Engineer: A lone tryptophan stands out in the target site, among short helical residues and proline-rich loops. The target is a methyltransferase from Lewinellaceae, possibly just one domain, and the binder is a nanobody, numbered sequentially along its chain.

Target: MLNATLPPPPPHYNRLATLCVVNGFTMPSALPEGQLLRTLVASKPGGNILELGTGMGLSLAWMVDGLRGGASILSLDNDTQLVDIVSAEIQNPDVTILTVDGDAWIQQYDGPKFDLIFADTWPGKYRFLEETIDLLAPGGLYVADDMNEQANWPEGHAEKAAKLIETLIDHPKLDCTYLDWSTGVILGTRL

Starting nanobody: QVQLVQSGGGLVQAGGSLRLSCAASVRLLDLLLIGWYRQAPGKQRELVADILPDGFTIYADSGKGRFTISRDNAKNTVYLQMNRLKPEDTAVYYCHAVYWYDLNNRAWGQGTQVTVSS

Co-folded model of the target and the binder:
Amino acid sequence: MLNATLPPPPPHYNRLATLCVVNGFTMPSALPEGQLLRTLVASKPGGNILELGTGMGLSLAWMVDGLRGGASILSLDNDTQLVDIVSAEIQNPDVTILTVDGDAWIQQYDGPKFDLIFADTWPGKYRFLEETIDLLAPGGLYVADDMNEQANWPEGHAEKAAKLIETLIDHPKLDCTYLDWSTGVILGTRL
Amino acid sequence: QVQLVQSGGGLVQAGGSLRLSCAASVRLLDLLLIGWYRQAPGKQRELVADILPDGFTIYADSGKGRFTISRDNAKNTVYLQMNRLKPEDTAVYYCHAVYWYDLNNRAWGQGTQVTVSS
Repeated sequence: MLNATLPPPPPHYNRLATLCVVNGFTMPSALPEGQLLRTLVASKPGGNILELGTGMGLSLAWMVDGLRGGASILSLDNDTQLVDIVSAEIQNPDVTILTVDGDAWIQQYDGPKFDLIFADTWPGKYRFLEETIDLLAPGGLYVADDMNEQANWPEGHAEKAAKLIETLIDHPKLDCTYLDWSTGVILGTRL
Repeated sequence: QVQLVQSGGGLVQAGGSLRLSCAASVRLLDLLLIGWYRQAPGKQRELVADILPDGFTIYADSGKGRFTISRDNAKNTVYLQMNRLKPEDTAVYYCHAVYWYDLNNRAWGQGTQVTVSS
């Protein structure tokens, strides 16, 4: 059923995915998680969206396809080469892609709160989690993927991921659900 | 799984031409891309050319202007026309395909030797 009538990929996705393949970048991509991200972004009309970890923009392409009502995305990565590639492909006035140090940015940000944060890197997941949760508006969503053990993970990473899941499930500022689905997904609502 | 069956190749004099073919077990329009990589002795496998479902093409600098990738959607087959061949084009040429919805599901053909004598 699911594979019989797949939706088309969002704009920019095929171009960015091709650049991943051609340049040998190792970028995990899961179709169901992209669709989920698009749906979650669509639930925030006019909202402020943060992505921590632009990567090659595959998830970003899905999230851009979810924008409505004047919503905007700020996407951050510490790799200038990746930011330049993705910025050249995704030229949208509602999308800002910046090269920054994630740890420093999270600690220094003093602007409007976010309605959704997709945490795709160590800053905002394994480092500065509390500060990242504090960037969410009440009712805002914290989203993280890659929470299930995979064969290519470095030694000790499975323990870190399990501990992060425990922390988020028990977190006093979030109402979290762990989805044992796809790569493992956390959805948390800021209380 | 995508199965890729290659044909063509062989020995050719410098300045000559060869045409490589790659037949896919799926519709070409269901792929993110399909094309060729090559691997010369002692070197890493490198991109030669790719073609996307909308007809967009990508060429590596080494063959640009001399190599042309094309397709026949009815036969699920892509072709690499290689003109003005040089000894440095000698390599094993591999057909390569990727599904758009699963970038980890990559397929490779069996490889075709191309040898260009001086």

Analyst: Every structure and outcome here is computed, not measured. Each trial builds on the current lead, initially the starting nanobody, which has no reliable predicted pose.

Engineer: Do leucine 33 to lysine, tyrosine 101 to phenylalanine and leucine 103 to methionine make a better or a worse binder?

Analyst: A worse one, by prediction. Neither version settles against the target, so contacts cannot explain the decline. The starting design stays.

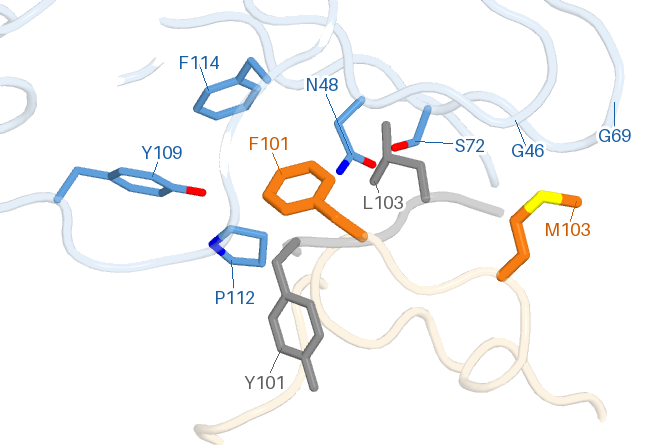
The changes at 101 and 103 near target Tyr109, Pro112 and Phe114, with the old binder overlaid on the new pose, old side chains gray, new ones orange and target residues blue. Throughout, dashed lines are the polar contacts of just the one model drawn; some don't hold up in repeat predictions, and the text doesn't count them.

Engineer: Are leucine 33 to isoleucine, proline 53 to tryptophan and valine 98 to leucine an improvement or a regression?

Analyst: A predicted improvement, and all are carried forward. A defined pose appears, with binder Trp53 in CDR2 lying against target Asn14, Arg15 and Thr18, while Ile33 in CDR1 and Leu98 in CDR3 meet target Val21. A broad ring and aliphatic side chains plausibly suit this helix face, though their individual shares are unknown.

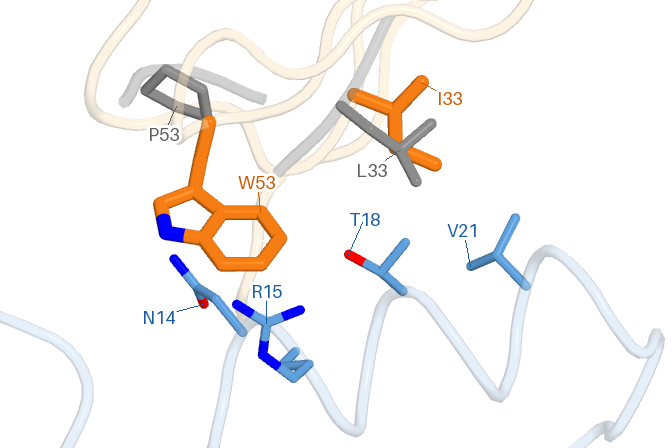
Proline 53 to tryptophan and leucine 33 to isoleucine, with target Asn14, Arg15, Thr18 and Val21.

Engineer: Would leucine 32 to valine make the binder better?

Analyst: Probably not; the prediction is far worse. Binder Leu32 in CDR1 rests on target Asn14 and Ala17, and with valine the pose becomes uncertain. The shorter side chain, branched near the backbone, may fail to reach the helix.

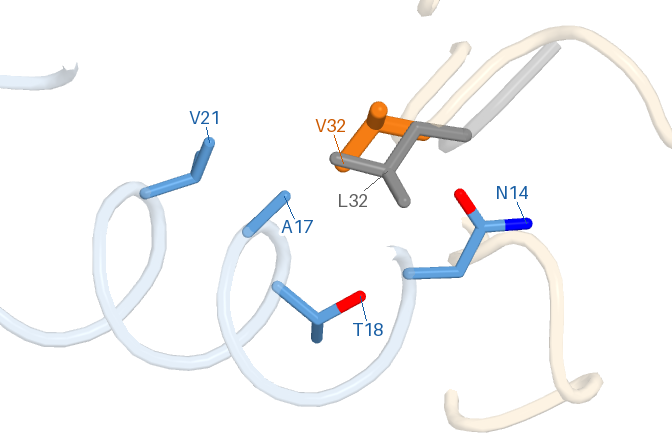
Leucine 32 to valine, with target Asn14, Ala17, Thr18 and Val21.

Engineer: Does asparagine 104 to arginine help or hurt?

Analyst: It is predicted to hurt badly. Binder Asn104 in CDR3 only grazes target Thr26 and Pro28, yet arginine leaves no dependable pose. A long, charged side chain may not fit beside that loop.

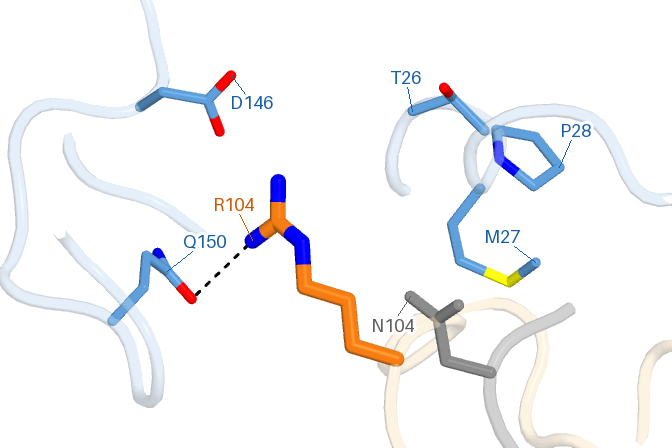
Asparagine 104 to arginine, with target Thr26, Met27 and Pro28.

Engineer: Is tryptophan 100 to histidine a step up or down from the current lead?

Analyst: Neither; it is modelled as on par, and tryptophan stays. Binder Trp100 in CDR3 nestles among target Pro8, Pro9, Tyr13, Leu31 and Trp62. Histidine keeps Pro9 and forms a backbone hydrogen bond with Tyr13 and a hydrogen bond to Asn14. Binder Tyr101 trades target Leu6 for Pro9, Tyr13 and Trp62, while binder Leu52 loses target Thr18. The new bonds and the neighboring ring seem to compensate for the smaller side chain.

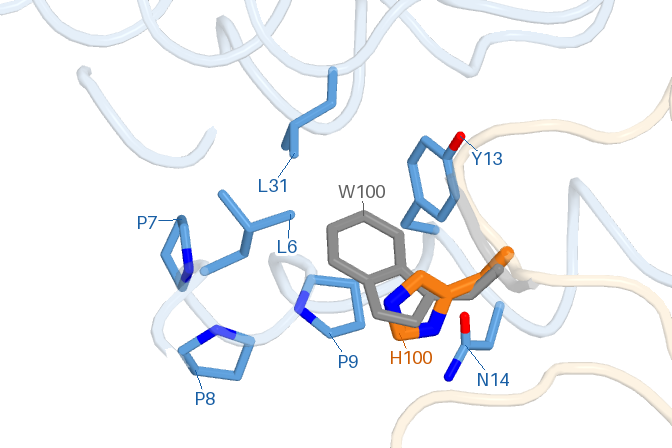
Tryptophan 100 to histidine, with target Pro8, Pro9, Tyr13, Asn14 and Leu31.

Engineer: Would tyrosine 99 to serine improve it?

Analyst: Probably not; it looks far worse in the prediction. Binder Tyr99 merely brushes target Leu6, which hardly explains why serine leaves the pose unresolved. Perhaps a small polar residue supports the shape of CDR3 poorly.

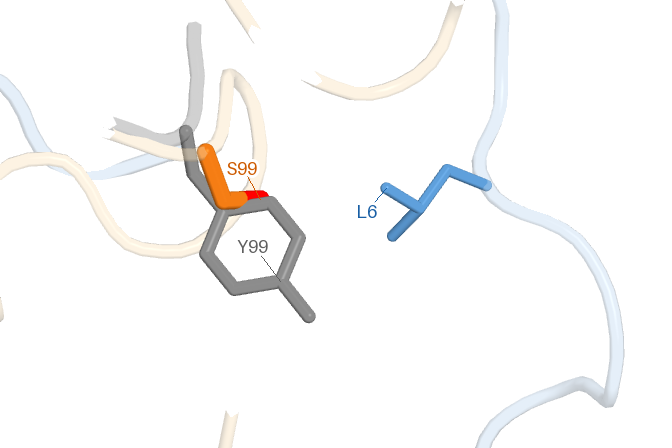
Tyrosine 99 to serine, overlaid on the earlier pose beside target Leu6.

Engineer: Does leucine 29 to aspartate give a better or a worse binder?

Analyst: A better one, as computed, and it becomes the current lead. Neither residue at this CDR1 position keeps a steady hold on the target, so contacts do not explain the gain. Aspartate might favor a useful loop shape.

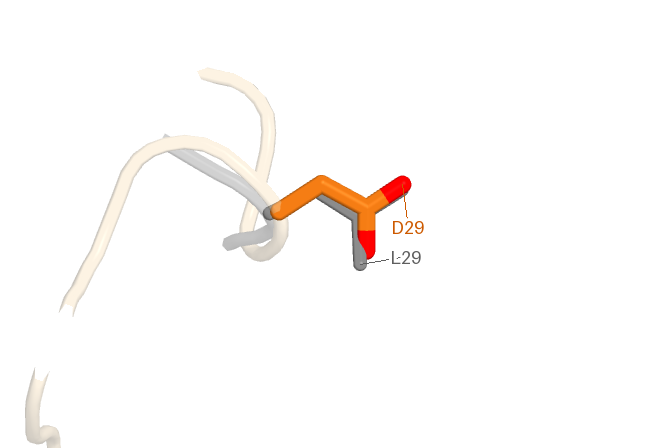
Leucine 29 to aspartate, with no target residue close enough to be drawn.

Engineer: Are leucine 32 to isoleucine and leucine 103 to isoleucine a gain or a setback?

Analyst: A predicted setback, so both leucines remain. Binder Ile32 retains target Asn14 and Ala17 and adds Thr18, which binder Trp53 also picks up. In CDR3, position 103 moves from target Ala17 to Cys20 and Val21. Extra contacts need not mean a better fit. Branching near the backbone may be awkward at 32, as with valine, but either change could be responsible.

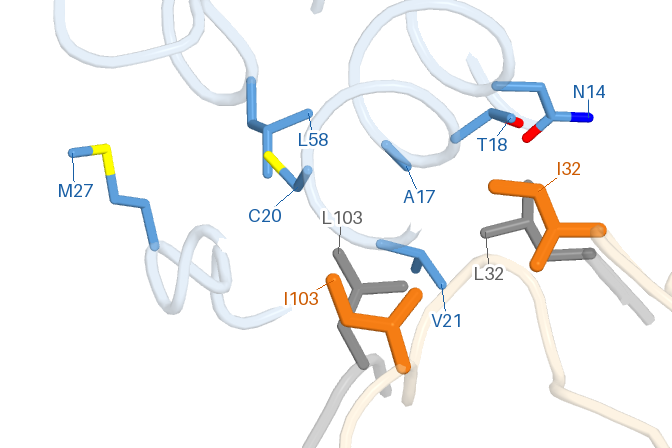
Leucine 32 to isoleucine and leucine 103 to isoleucine, with target Asn14, Ala17, Thr18, Cys20 and Val21.

Engineer: Would aspartate 30 to isoleucine, leucine 52 to tyrosine and tryptophan 100 to phenylalanine make it better?

Analyst: Probably not; the set is predicted to be far worse, and the pose shifts. Binder Phe100 keeps target Pro9 and Tyr13, gaining Asn14 and a backbone hydrogen bond with Tyr13, but loses Pro8, Leu31 and Trp62. Position 30 loses its faint touch on target Leu6, while 52 stays on Thr18. Binder Leu98 leaves target Val21, and new contacts from binder Leu32 to Thr18 and Tyr101 to the Pro7 backbone apparently fail to compensate. No single change can be blamed.

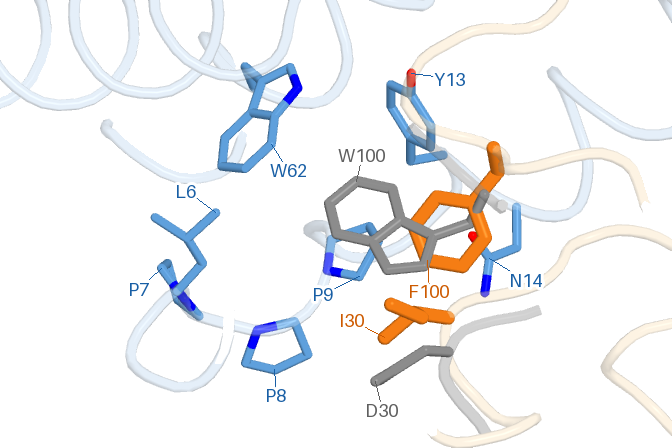
Tryptophan 100 to phenylalanine and aspartate 30 to isoleucine, with target Leu6, Pro8, Pro9, Tyr13 and Trp62.

Engineer: Do isoleucine 33 to valine, tryptophan 53 to threonine and tyrosine 101 to methionine strengthen or weaken it?

Analyst: They greatly weaken predicted binding. In the current lead, Ile33 covers target Val21, Trp53 covers Asn14 and Arg15, and Tyr101 covers Leu6 and Leu31. The variant finds no trustworthy pose, perhaps because it gives up too much packing surface at once.

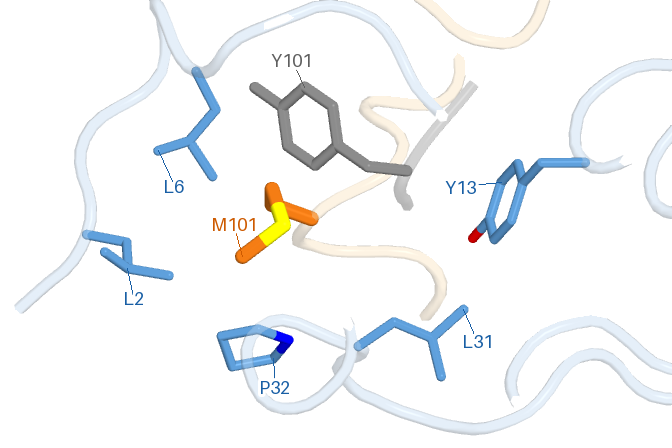
Tyrosine 101 to methionine, with target Leu6, Tyr13 and Leu31.

Engineer: Are tryptophan 53 to alanine and leucine 98 to valine an improvement or a regression?

Analyst: A modelled regression. Binder Ala53 loses the ring's contacts with target Asn14 and Arg15, whereas Val98 still reaches Val21 and binder Leu103 gains target Met27. The missing ring is the likelier cause, though this pair cannot establish that.

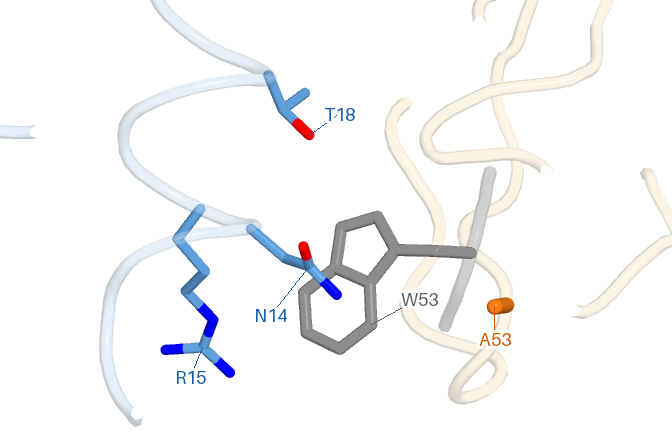
Tryptophan 53 to alanine, with target Asn14, Arg15 and Thr18.

Engineer: Would aspartate 30 to isoleucine with leucine 98 to tyrosine make the binder better?

Analyst: Probably, yes; the prediction improves and both enter the current lead. Binder Ile30 sits against target Leu6, which aspartate only skimmed, and Tyr98 keeps the Val21 contact. A nonpolar partner for leucine makes chemical sense, but the credit is shared. Ile30 also appeared in a losing set, so its company matters.

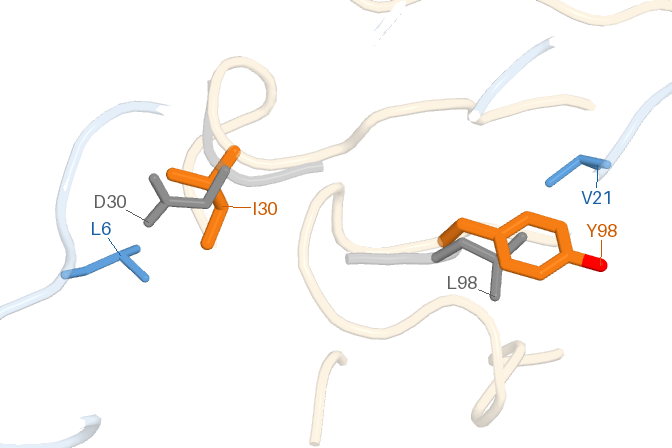
Leucine 98 to tyrosine and aspartate 30 to isoleucine, with target Leu6 and Val21.

Engineer: Do tryptophan 100 to tyrosine, tyrosine 101 to glutamate and asparagine 104 to threonine leave it better or worse?

Analyst: Far worse, by prediction, with no settled pose. Binder Trp100 and Tyr101 cover the hydrophobic patch around target Leu6 and Leu31, while Asn104 lightly touches Pro28. Shrinking one ring and replacing its neighbor with a charge could undo that packing, although threonine may contribute too.

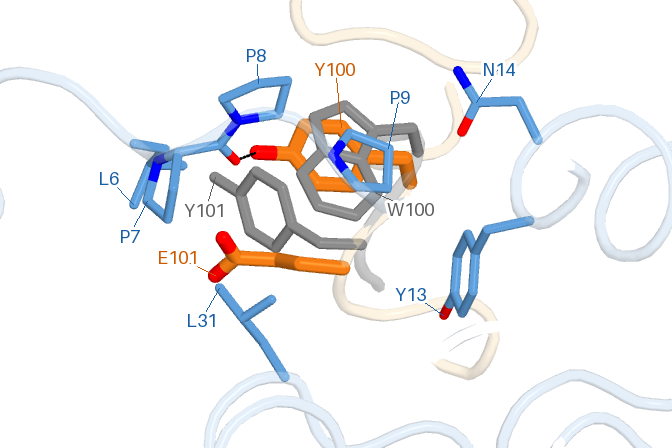
Tryptophan 100 to tyrosine and tyrosine 101 to glutamate, with target Leu6, Pro8, Pro9, Tyr13 and Leu31.

Engineer: Are tyrosine 98 to leucine, tyrosine 99 to valine and leucine 103 to phenylalanine an advance or a retreat?

Analyst: A predicted advance, and all are kept. Binder Phe103 retains leucine's contacts with target Ala17 and Val21 and extends to Cys20, Ser29 and Leu58. Leu98 still meets Val21, and position 99 has no steady contact before or after. Better filling of a mostly nonpolar hollow is a plausible reason, though phenylalanine is not tested alone. Evidently 99 need not be aromatic.

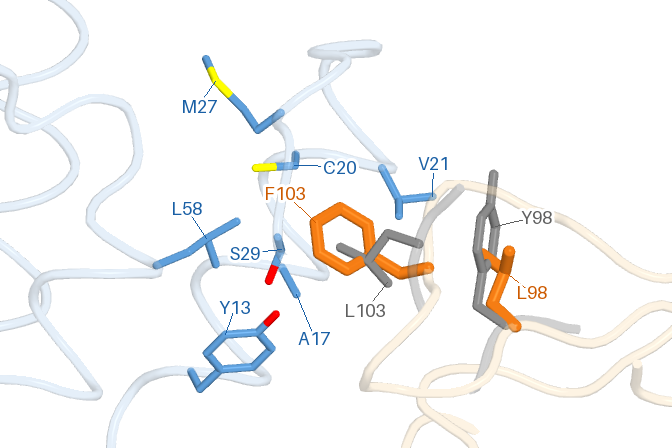
Leucine 103 to phenylalanine and tyrosine 98 to leucine, with target Ala17, Cys20, Val21, Ser29 and Leu58.

Engineer: Would tryptophan 53 to asparagine improve it?

Analyst: Probably not; it is computed to be far worse. Binder Trp53 spans target Asn14, Arg15 and Thr18, while asparagine scarcely reaches Asn14. This isolated change suggests that broad coverage matters even against polar residues, consistent with the alanine and threonine variants.

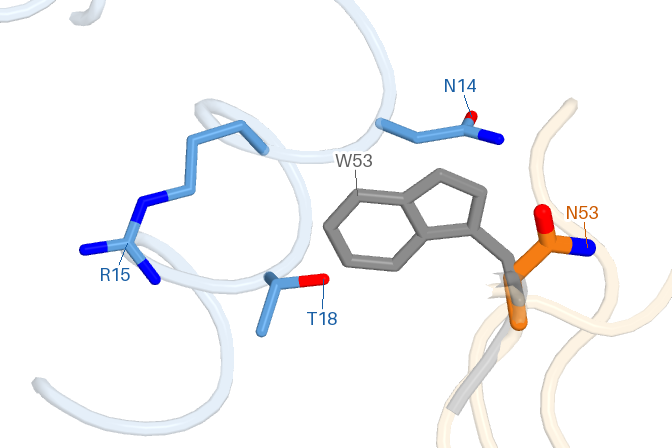
Tryptophan 53 to asparagine, with target Asn14, Arg15 and Thr18.

Engineer: Which design comes out best overall?

Analyst: The current lead, carrying Asp29, Ile30, Ile33, Trp53, Leu98, Val99 and Phe103. It is predicted to bind far better than the start, with a confidently modelled interface.

Final nanobody: QVQLVQSGGGLVQAGGSLRLSCAASVRLDILLIIGWYRQAPGKQRELVADILWDGFTIYADSGKGRFTISRDNAKNTVYLQMNRLKPEDTAVYYCHALVWYDFNNRAWGQGTQVTVSS

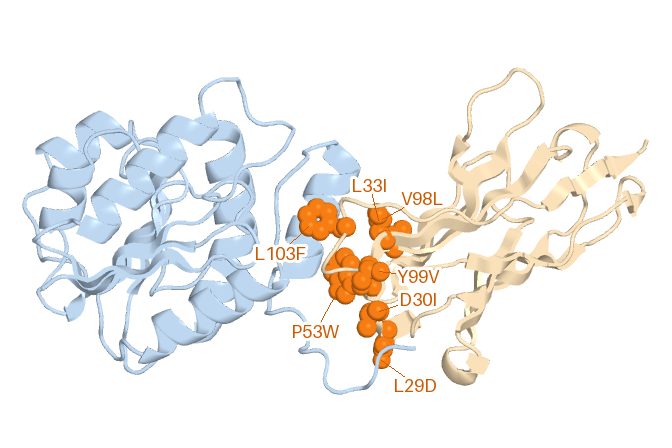
The final complex, with the target pale blue, the binder pale orange and side chains that differ from the start as orange spheres.

Engineer: What does this target want from a binder?

Analyst: The predictions favor broad, mostly nonpolar packing. Along the target helix from Asn14 to Val21, that means binder Leu32, Trp53 and Leu98, though tyrosine also serves at 98, with Phe103 reaching toward target Leu58. Binder Trp100 covers the patch around target Pro9, Tyr13 and Trp62, where histidine can do comparably, and Tyr101 and Ile30 cover target Leu6. Binder Asn104 suits the edge, hydrogen bonding to the target's Met27 backbone in the final model. Away from steady contact, the favored design has aspartate at 29 and valine at 99.

The predictions argue against valine at 32, small residues at 53, serine at 99 and arginine at 104. They also discourage isoleucine at 32 and glutamate at 101, less certainly, because those come only with other changes.